# Shaping a minibinder against a Post-SET domain-containing protein

The target is a Post-SET domain-containing protein from Paenibacillaceae, or possibly one domain of it. Its binding site consists mostly of loops, with several strand residues and a small contribution from a helix.

Target sequence: MLDVSIKGWSHDKDLQIIQADVLMAVDDSVLVEEPLCVDVGLPAFLYSALYDTTPNRFAPPDQWERMPFFVCGCGDPECRGFSFVVNHQAEQQVELIAVEERTDGTYRELETHMIPSMDYRKQVVAIGETYLQFIKELDYRPYLADTVKVVEDLVHQIHQQIRSDLDGSS

Starting minibinder, 76 residues: SLVEQFIAKIREGFDLAIAVIESGILTPAASRRLDEIADELQAILDRVPDSVPDKILFRVALRFFRAIIKEIKEAQ

Co-folded model of the target and the binder:
């Protein structure tokens, strides 16, 4: 069972960064447990609820759909290179693959988890909603000006997909 | 402190970048100043000890600042 919890949200006004304590686990396997810059990888995380994703920590930040979800996002090849590949499978399953990204753009698969698509989408969209509520009244300007709009659009699309699945048309 | 120097410099950088974006005009002087600020930020960051808890956040901020400079220059 997937469990994604993002708590302790804060806005670093000087750096214009949104931070939070991220916990991501599947059953007994803890995949992420650390404080992170949430706004760096959040668009890619939401995108993964709808589409296959393959990370590239060296991609330009405006290729937001390729950003690793929960790494520092610094792009330094000497930083930790752990990230996730997400593949949508038949029978309403999401394949979540923890990977180690290498400096040559290849990656090594560490562990794989199969998650029901409905559970994945519900967990992911809830995080997007919490982000939007947290930033609503802030004097916040993300470095990439379209970040908030991208998140809003993806949250809307994920809700539409959830409704479609519940209506039995998957 | 190095932390205070970084914060002051990154704010100077973003204020200048915002001014350029709002005007739609990148003068040669502003272009040089943005590059200088990025280089100054890198120099400060290199001196910040790895034990400083927020150093990762400084690296994130500098990475995005450089990306904005690139976008501004490509819009010309």
């Amino acid at each position: 069972m997937l469990d994604v919890s993002i708590k302790g949200w804060s806005h670093d006004k000087d750096l214009q960064i949104i931070q939070a304590d991220v916990l991501m686990a599947v059953d007994d396997s803890v995949l992420v447990e650390e404080p992170l810059c949430v706004d760096v990888g959040l668009p890619a995380f939401l995108y993964s609820a709808l589409y296959d994703t393959t990370p590239n920590r060296f991609a330009p930040p405006d290729q937001w759909e390729r950003m690793p979800f929960f790494v520092c996002g610094c792009g330094d090849p000497e930083c930790r290179g752990f990230s996730f590949v997400v593949n949508h499978q038949a029978e309403q399953q999401v394949e979540l693959i923890a990977v180690e990204e290498r400096t040559d753009g290849t990656y090594r698969e560490l562990e794989t988890h199969m998650i029901p698509s409905m559970d994945y989408r519900k967990q992911v969209v809830a995080i997007g909603e919490t982000y939007l509520q947290f930033i609503k009244e802030l004097d916040y300007r993300p470095y990439l000006a379209d970040t908030v709009k991208v998140v809003e659009d993806l949250v809307h699309q994920i809700h539409q997909q959830i409704r479609s699945d519940l209506d039995g048309s998957s | 402190s190095l932390v205070e120097q970084f914060i002051a410099k990154i704010r100077e950088g973003f204020d200048l970048a915002i001014a350029v974006i709002e005007s739609g005009i990148l003068t040669p002087a502003a272009s040089r100043r943005l590059d200088e600020i990025a280089d100054e930020l890198q120099a400060i960051l290199d001196r910040v000890p790895d034990s400083v808890p927020d150093k990762i956040l400084f690296r994130v901020a500098l990475r995005f600042f450089r990306a904005i400079i690139k976008e501004i220059k490509e819009a010309q």

Every structure and binding effect described here is computed, not measured. Each design makes one mutation in the parent, meaning the best binder up to that point.

## Helices 1 and 3 of the binder

What does p.Arg59Val do in helix 3? It is predicted to be harmful, so the starting design remains the parent. Neither binder can be placed reliably on the target, leaving no contacts to explain the difference, although valine is generally less suited to a helix than arginine.

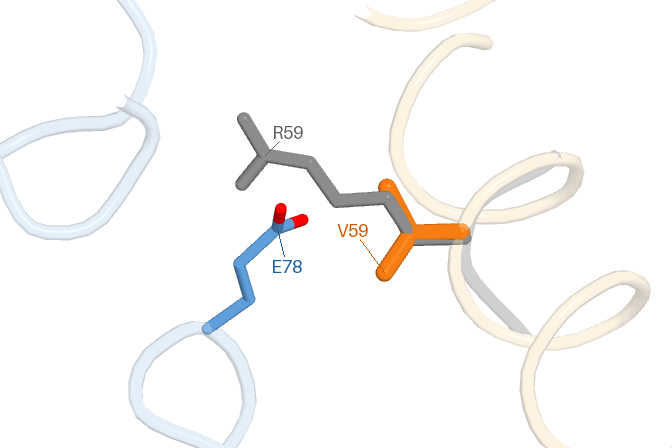
Close-up of p.Arg59Val with the parent laid onto the variant's pose, showing the old side chain in gray, the new one in orange and target Glu78 in blue. The close-ups each come from a single predicted structure, whose polar contacts are dashed; the description keeps to bonds found in a majority of the models.

How does p.Phe6His fare in helix 1? The design is a poorer predicted binder. A hydrophobic ring becomes smaller and more polar, but with both poses uncertain, the loss cannot be traced to a contact.

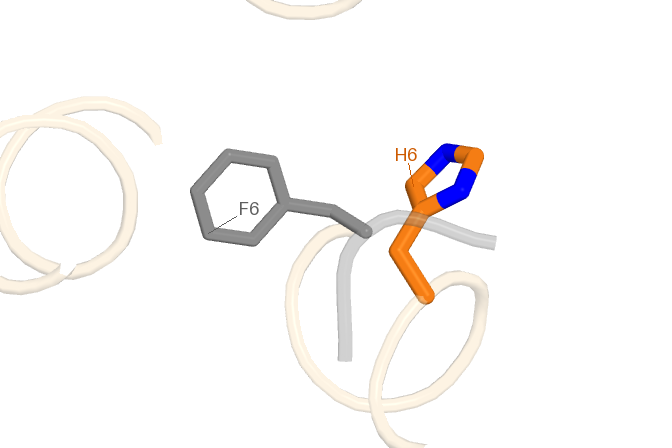
The p.Phe6His site, with the parent laid onto the variant's pose and no target residue close enough to draw.

What about p.Arg11Met, in the same helix? It too is predicted to be harmful. Methionine keeps a long, flexible side chain but drops the positive charge, and the binder's placement remains too doubtful to say why that matters.

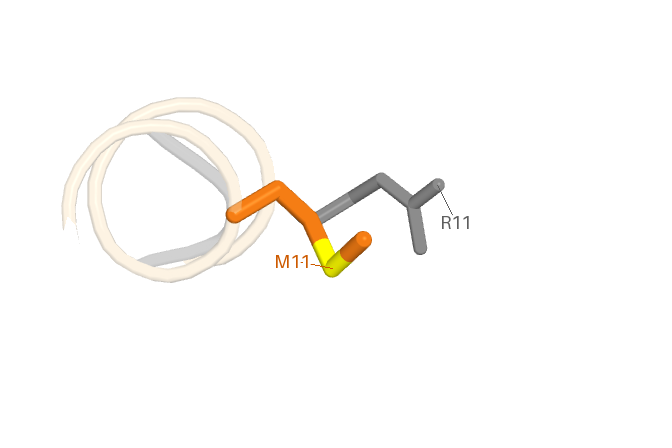
The parent overlaid on the p.Arg11Met pose, with no target residue within drawing range.

How does p.Ala61Met, in helix 3, compare with the parent? It gives a poorer predicted binder. The added hydrophobic bulk brings no dependable pose, so the cause stays open.

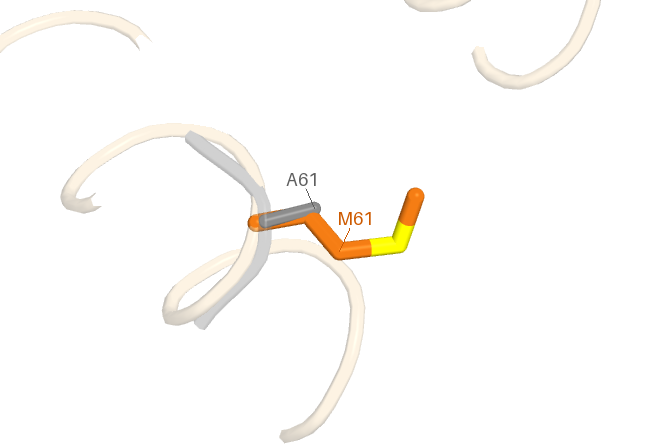
The parent overlaid on the p.Ala61Met pose, with no target residue near enough to show.

What follows from p.Arg63Thr, two residues along? The mutation is predicted to be harmful, and the parent stays. A long, charged side chain becomes short and branched, again without trustworthy contacts to compare.

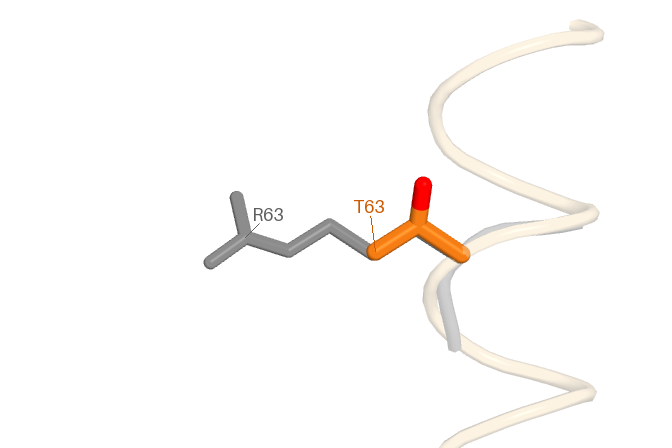
The p.Arg63Thr site, with the parent superposed on the variant's pose and no target residue nearby.

What does p.Ile18Tyr do in helix 1? It is predicted to be helpful, and this design becomes the parent. The previously uncertain binder now takes a defined position, with its Tyr18 lying against target Arg141 and hydrogen bonding to the backbone of target Pro142. Tyrosine probably suits this loop because it offers both a flat ring for packing and a hydroxyl group for bonding.

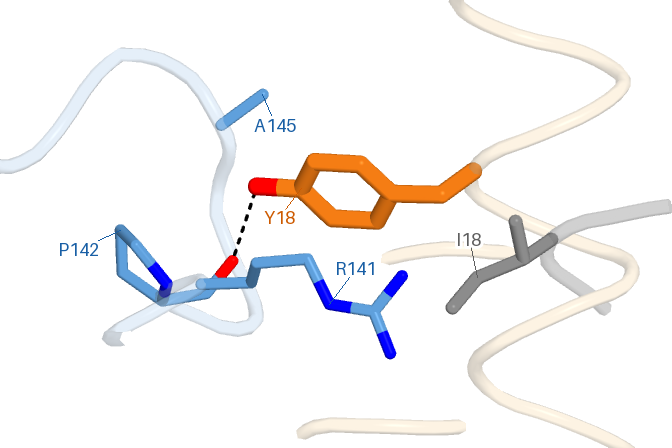
The p.Ile18Tyr mutation beside target Arg141, Pro142 and Ala145.

## The face of helix 3

How does p.Phe58Asp fare? The design is a poorer predicted binder. The parent's Phe58 rests against target Leu15, whereas the variant has no reliable placement. A short, charged aspartate is presumably a poor partner for leucine's hydrocarbon side chain.

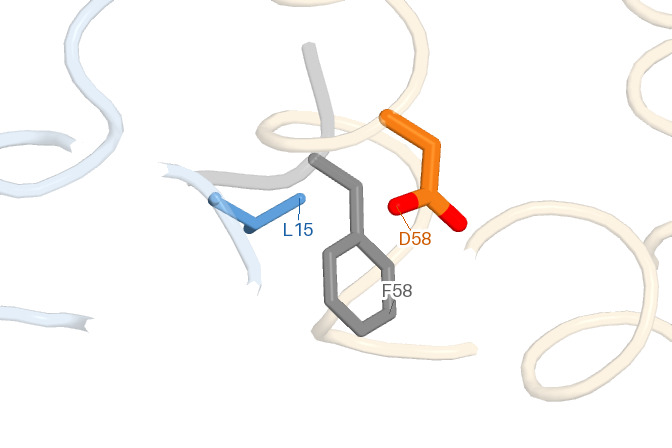
The p.Phe58Asp mutation beside target Leu15.

What is the effect of p.Arg59Ile? It is predicted to be harmful. Binder Arg59 touches target Cys74 and forms a salt bridge with target Asp76, and with isoleucine the pose becomes uncertain. Like valine, isoleucine is hydrophobic and branches next to the backbone, so the trouble may lie in the incoming side chain as much as in any lost contact.

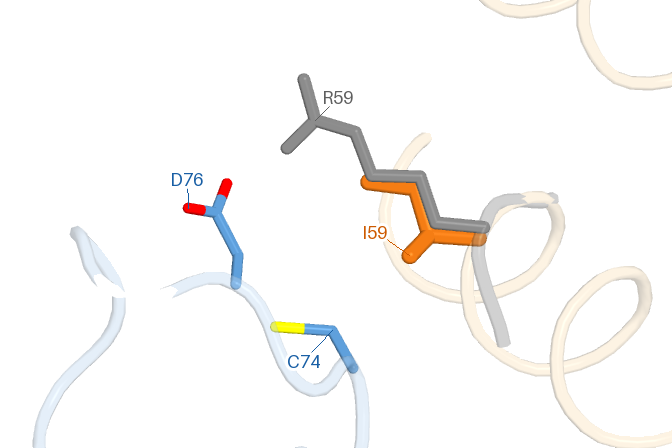
The p.Arg59Ile mutation with target Cys74 and Asp76.

What happens with p.Ala67Ile? It makes a far poorer predicted binder. The parent's Ala67 sits against target Pro61, and the variant no longer docks convincingly. The likely reason is space: where a methyl group already meets the target, a larger side chain could hold the surfaces apart.

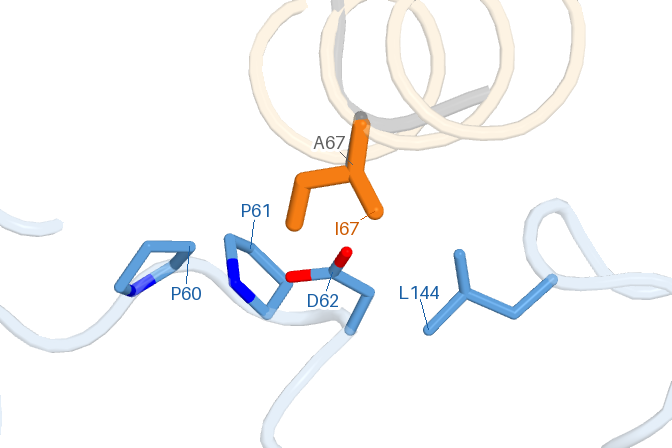
The p.Ala67Ile variant laid onto the parent's pose, with target Pro60, Pro61, Asp62 and Leu144.

How does the charge reversal p.Arg63Glu turn out? It is predicted to be very harmful, and the parent is kept. Binder Arg63 hydrogen bonds to the target backbone at Arg57, Ala59 and Gly73 while contacting Pro61 and Gly75. With glutamate, no clear pose remains. Arginine can donate hydrogen bonds to several backbone carbonyls at once, a role that a shorter, negatively charged side chain probably cannot fill.

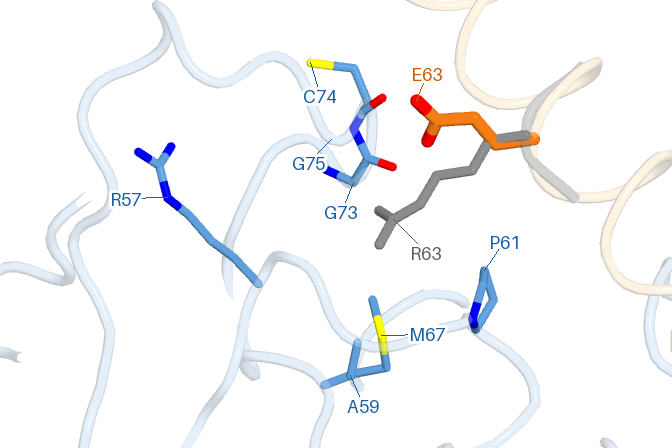
The p.Arg63Glu variant laid onto the parent's pose, among target residues including Arg57, Ala59, Pro61, Gly73 and Gly75.

## The face of helix 1

What does p.Phe14Trp do? It yields a poorer predicted binder. The parent's Phe14 lies among target Gln16, Arg141 and Tyr143, but the tryptophan design cannot be positioned with confidence. Its double ring may be too large for that space.

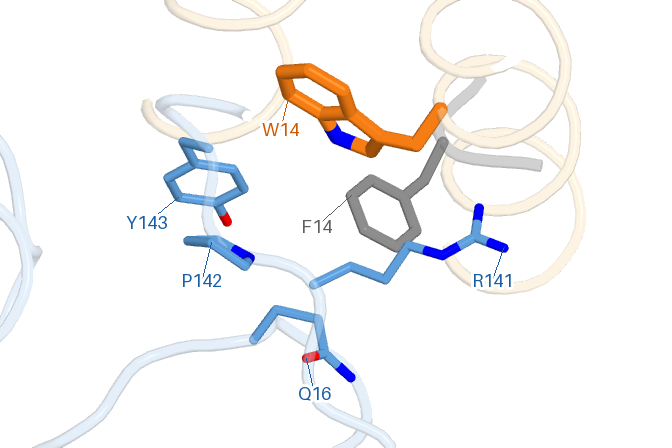
The p.Phe14Trp mutation with target Gln16, Arg141, Pro142 and Tyr143.

How does p.Ile7Arg fare? It is predicted to be helpful and is carried forward. Binder Ile7 merely touches target Asp14, whereas Arg7 forms salt bridges with target Asp12 and Asp14 and lies along Asp14 and Leu15. Matching this acidic patch with a positive charge plausibly explains the gain.

Other contacts shift too. Binder Arg11 gains contact with target Asp14, and binder Ala61 with target Leu15, while binder Phe14, Ile56 and Arg63 lose touch with target Arg141, Cys72 and Gly75, respectively.

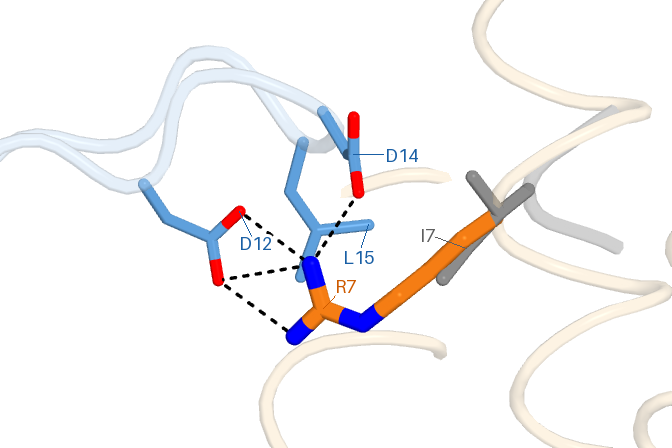
The p.Ile7Arg mutation with target Asp12, Asp14 and Leu15.

What comes of p.Phe14Ile? The design is a far better predicted binder and becomes the parent. Binder Ile14 keeps phenylalanine's contacts with target Gln16 and Tyr143 and regains Arg141. Across in helix 3, binder Phe65 now meets target Tyr143, and binder Lys70 forms a salt bridge with target Asp62. Together with the tryptophan result, this suggests that a more compact side chain lets both helices settle against the target.

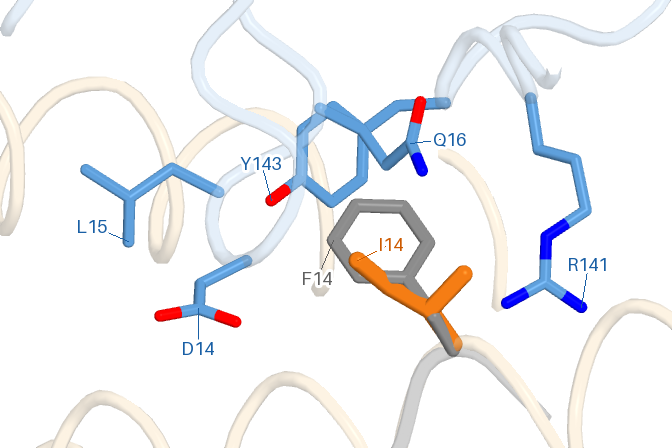
The p.Phe14Ile mutation among target Asp14, Leu15, Gln16, Arg141 and Tyr143.

What is the effect of p.Tyr18Glu? It is predicted to be harmful, so tyrosine stays. Binder Glu18 forms a salt bridge with target Arg141 but gives up tyrosine's packing against Arg141 and Pro142 and its backbone hydrogen bond. Binder Ile14 also loses target Arg141, and binder Lys70 loses its bridge to target Asp62, although binder Glu74 no longer crowds that like charge. The new charge pair apparently does not repay these losses.

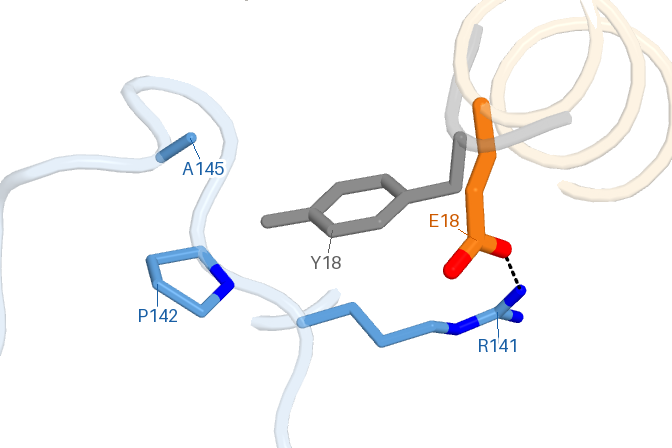
The p.Tyr18Glu mutation beside target Arg141, Pro142 and Ala145.

How does p.Ile14His compare? It is predicted to be harmless but offers no clear gain, and the parent keeps isoleucine. Histidine touches the same target residues, Gln16, Arg141 and Tyr143, and adds a hydrogen bond to the Arg141 backbone. Both side chains are smaller than phenylalanine, so size may matter more here than polarity.

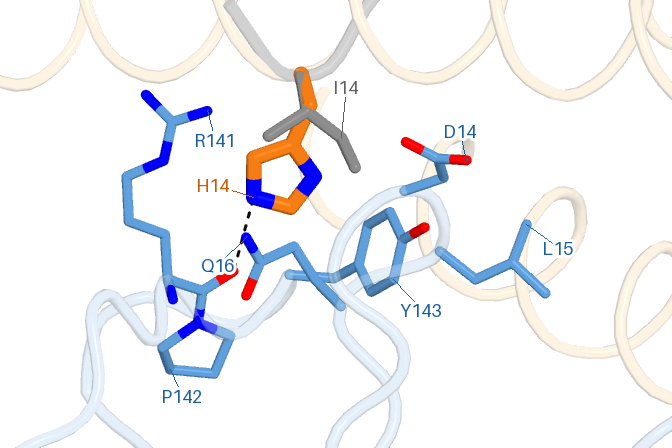
The p.Ile14His mutation among target residues including Gln16, Arg141 and Tyr143.

## Helix 3 and the target's loops

What does p.Ile68Gln do? It gives a better predicted binder, which becomes the parent. Like isoleucine, binder Gln68 rests against target Tyr143, but it also hydrogen bonds to that residue's backbone. Binder Ile10 comes into contact with the same tyrosine. The glutamine amide probably helps by satisfying a polar backbone group without sacrificing packing.

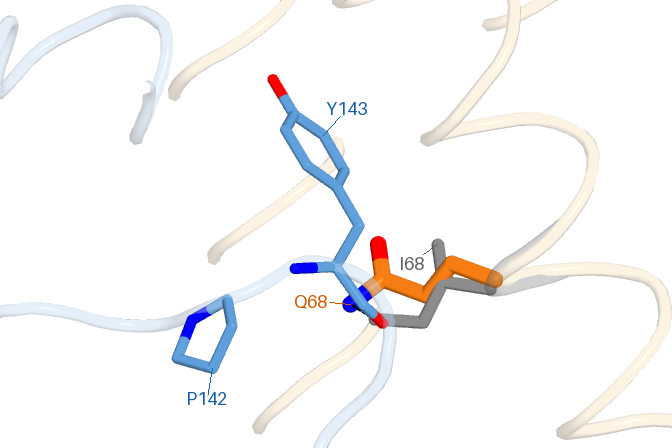
The p.Ile68Gln mutation beside target Pro142 and Tyr143.

What follows from p.Arg59Asn? The mutation is predicted to be harmless, leaving the design about level with the parent, and it is not kept. Binder Asn59 only grazes target Cys74 and lacks arginine's salt bridge to target Asp76, while binder Glu71 moves against the similarly charged target Asp62. That bridge therefore seems dispensable in this parent. Valine and isoleucine may have suffered from their branching or hydrophobicity, though they were tested in earlier parents.

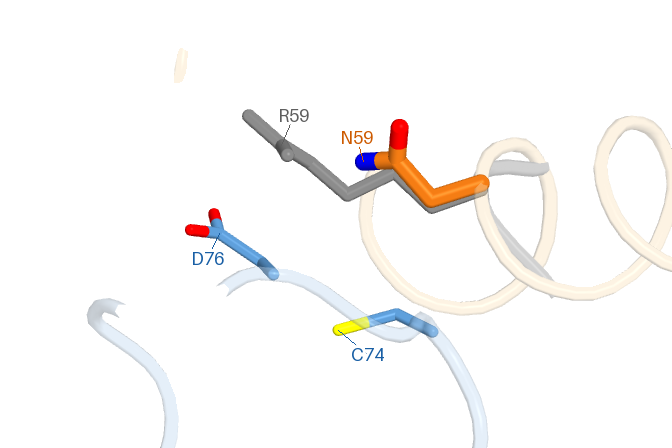
The p.Arg59Asn mutation with target Cys74 and Asp76.

How does p.Arg63Gln fare? It makes a far poorer predicted binder, so arginine is retained. Binder Gln63 just brushes target Gly75, losing the contact with Pro61 and the backbone hydrogen bonds to Arg57, Ala59 and Gly73. Binder Arg59 also parts from target Cys74 and Asp76, and binder Ile10 from target Tyr143.

New contacts, from binder Tyr18 to target Ala145 and from binder Ile56 to target Gly73 and Cys74, do not appear to compensate. Since threonine, glutamate and glutamine all fall short, this position probably needs arginine's reach and its charged, hydrogen-bonding tip.

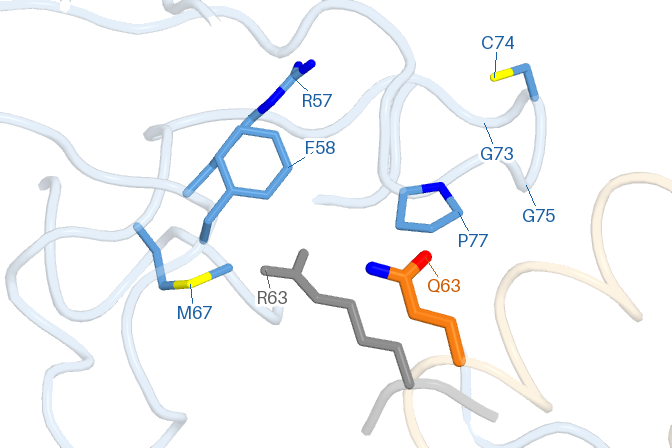
The p.Arg63Gln mutation among target residues including Arg57, Gly73, Cys74 and Gly75.

## The whole interface

The best design carries p.Ile7Arg/p.Phe14Ile/p.Ile18Tyr/p.Ile68Gln. It is a far better predicted binder than the starting design, and its interface is modelled with confidence.

Final sequence: SLVEQFRAKIREGIDLAYAVIESGILTPAASRRLDEIADELQAILDRVPDSVPDKILFRVALRFFRAQIKEIKEAQ

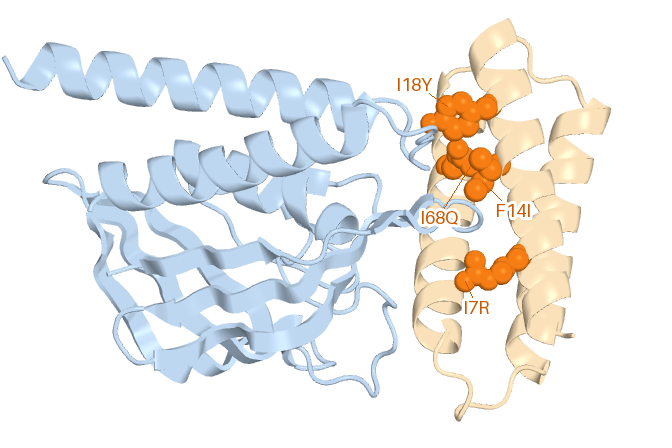
The final complex, with the target in pale blue, the binder in pale orange and side chains that differ from the start as orange spheres.

On helix 1, the predictions favor arginine at position 7, facing target Asp12 and Asp14, and a medium-sized isoleucine or histidine at 14. At 18 they favor tyrosine, which both packs against the target's Arg141–Pro142 loop and bonds to its backbone. Binder Arg11 and Asp15 add salt bridges to target Asp14 and Arg141, respectively.

On helix 3, they favor arginine at 63 and glutamine at 68 to hydrogen bond with the target's loop backbones, and a small residue at 67 against target Pro61. Position 59 accepts arginine or asparagine. Hydrophobic packing completes the modelled interface: binder Phe6, Leu57, Phe58 and Ala61 surround target Leu15, while binder Ile10, Phe64 and Phe65 meet target Tyr143, though not all of these positions were varied.

The predictions argue against replacing Arg63, adding bulk at 14, 61 or 67, placing valine or isoleucine at 59, or trading the rings at 6, 18 and 58 for smaller polar or charged side chains.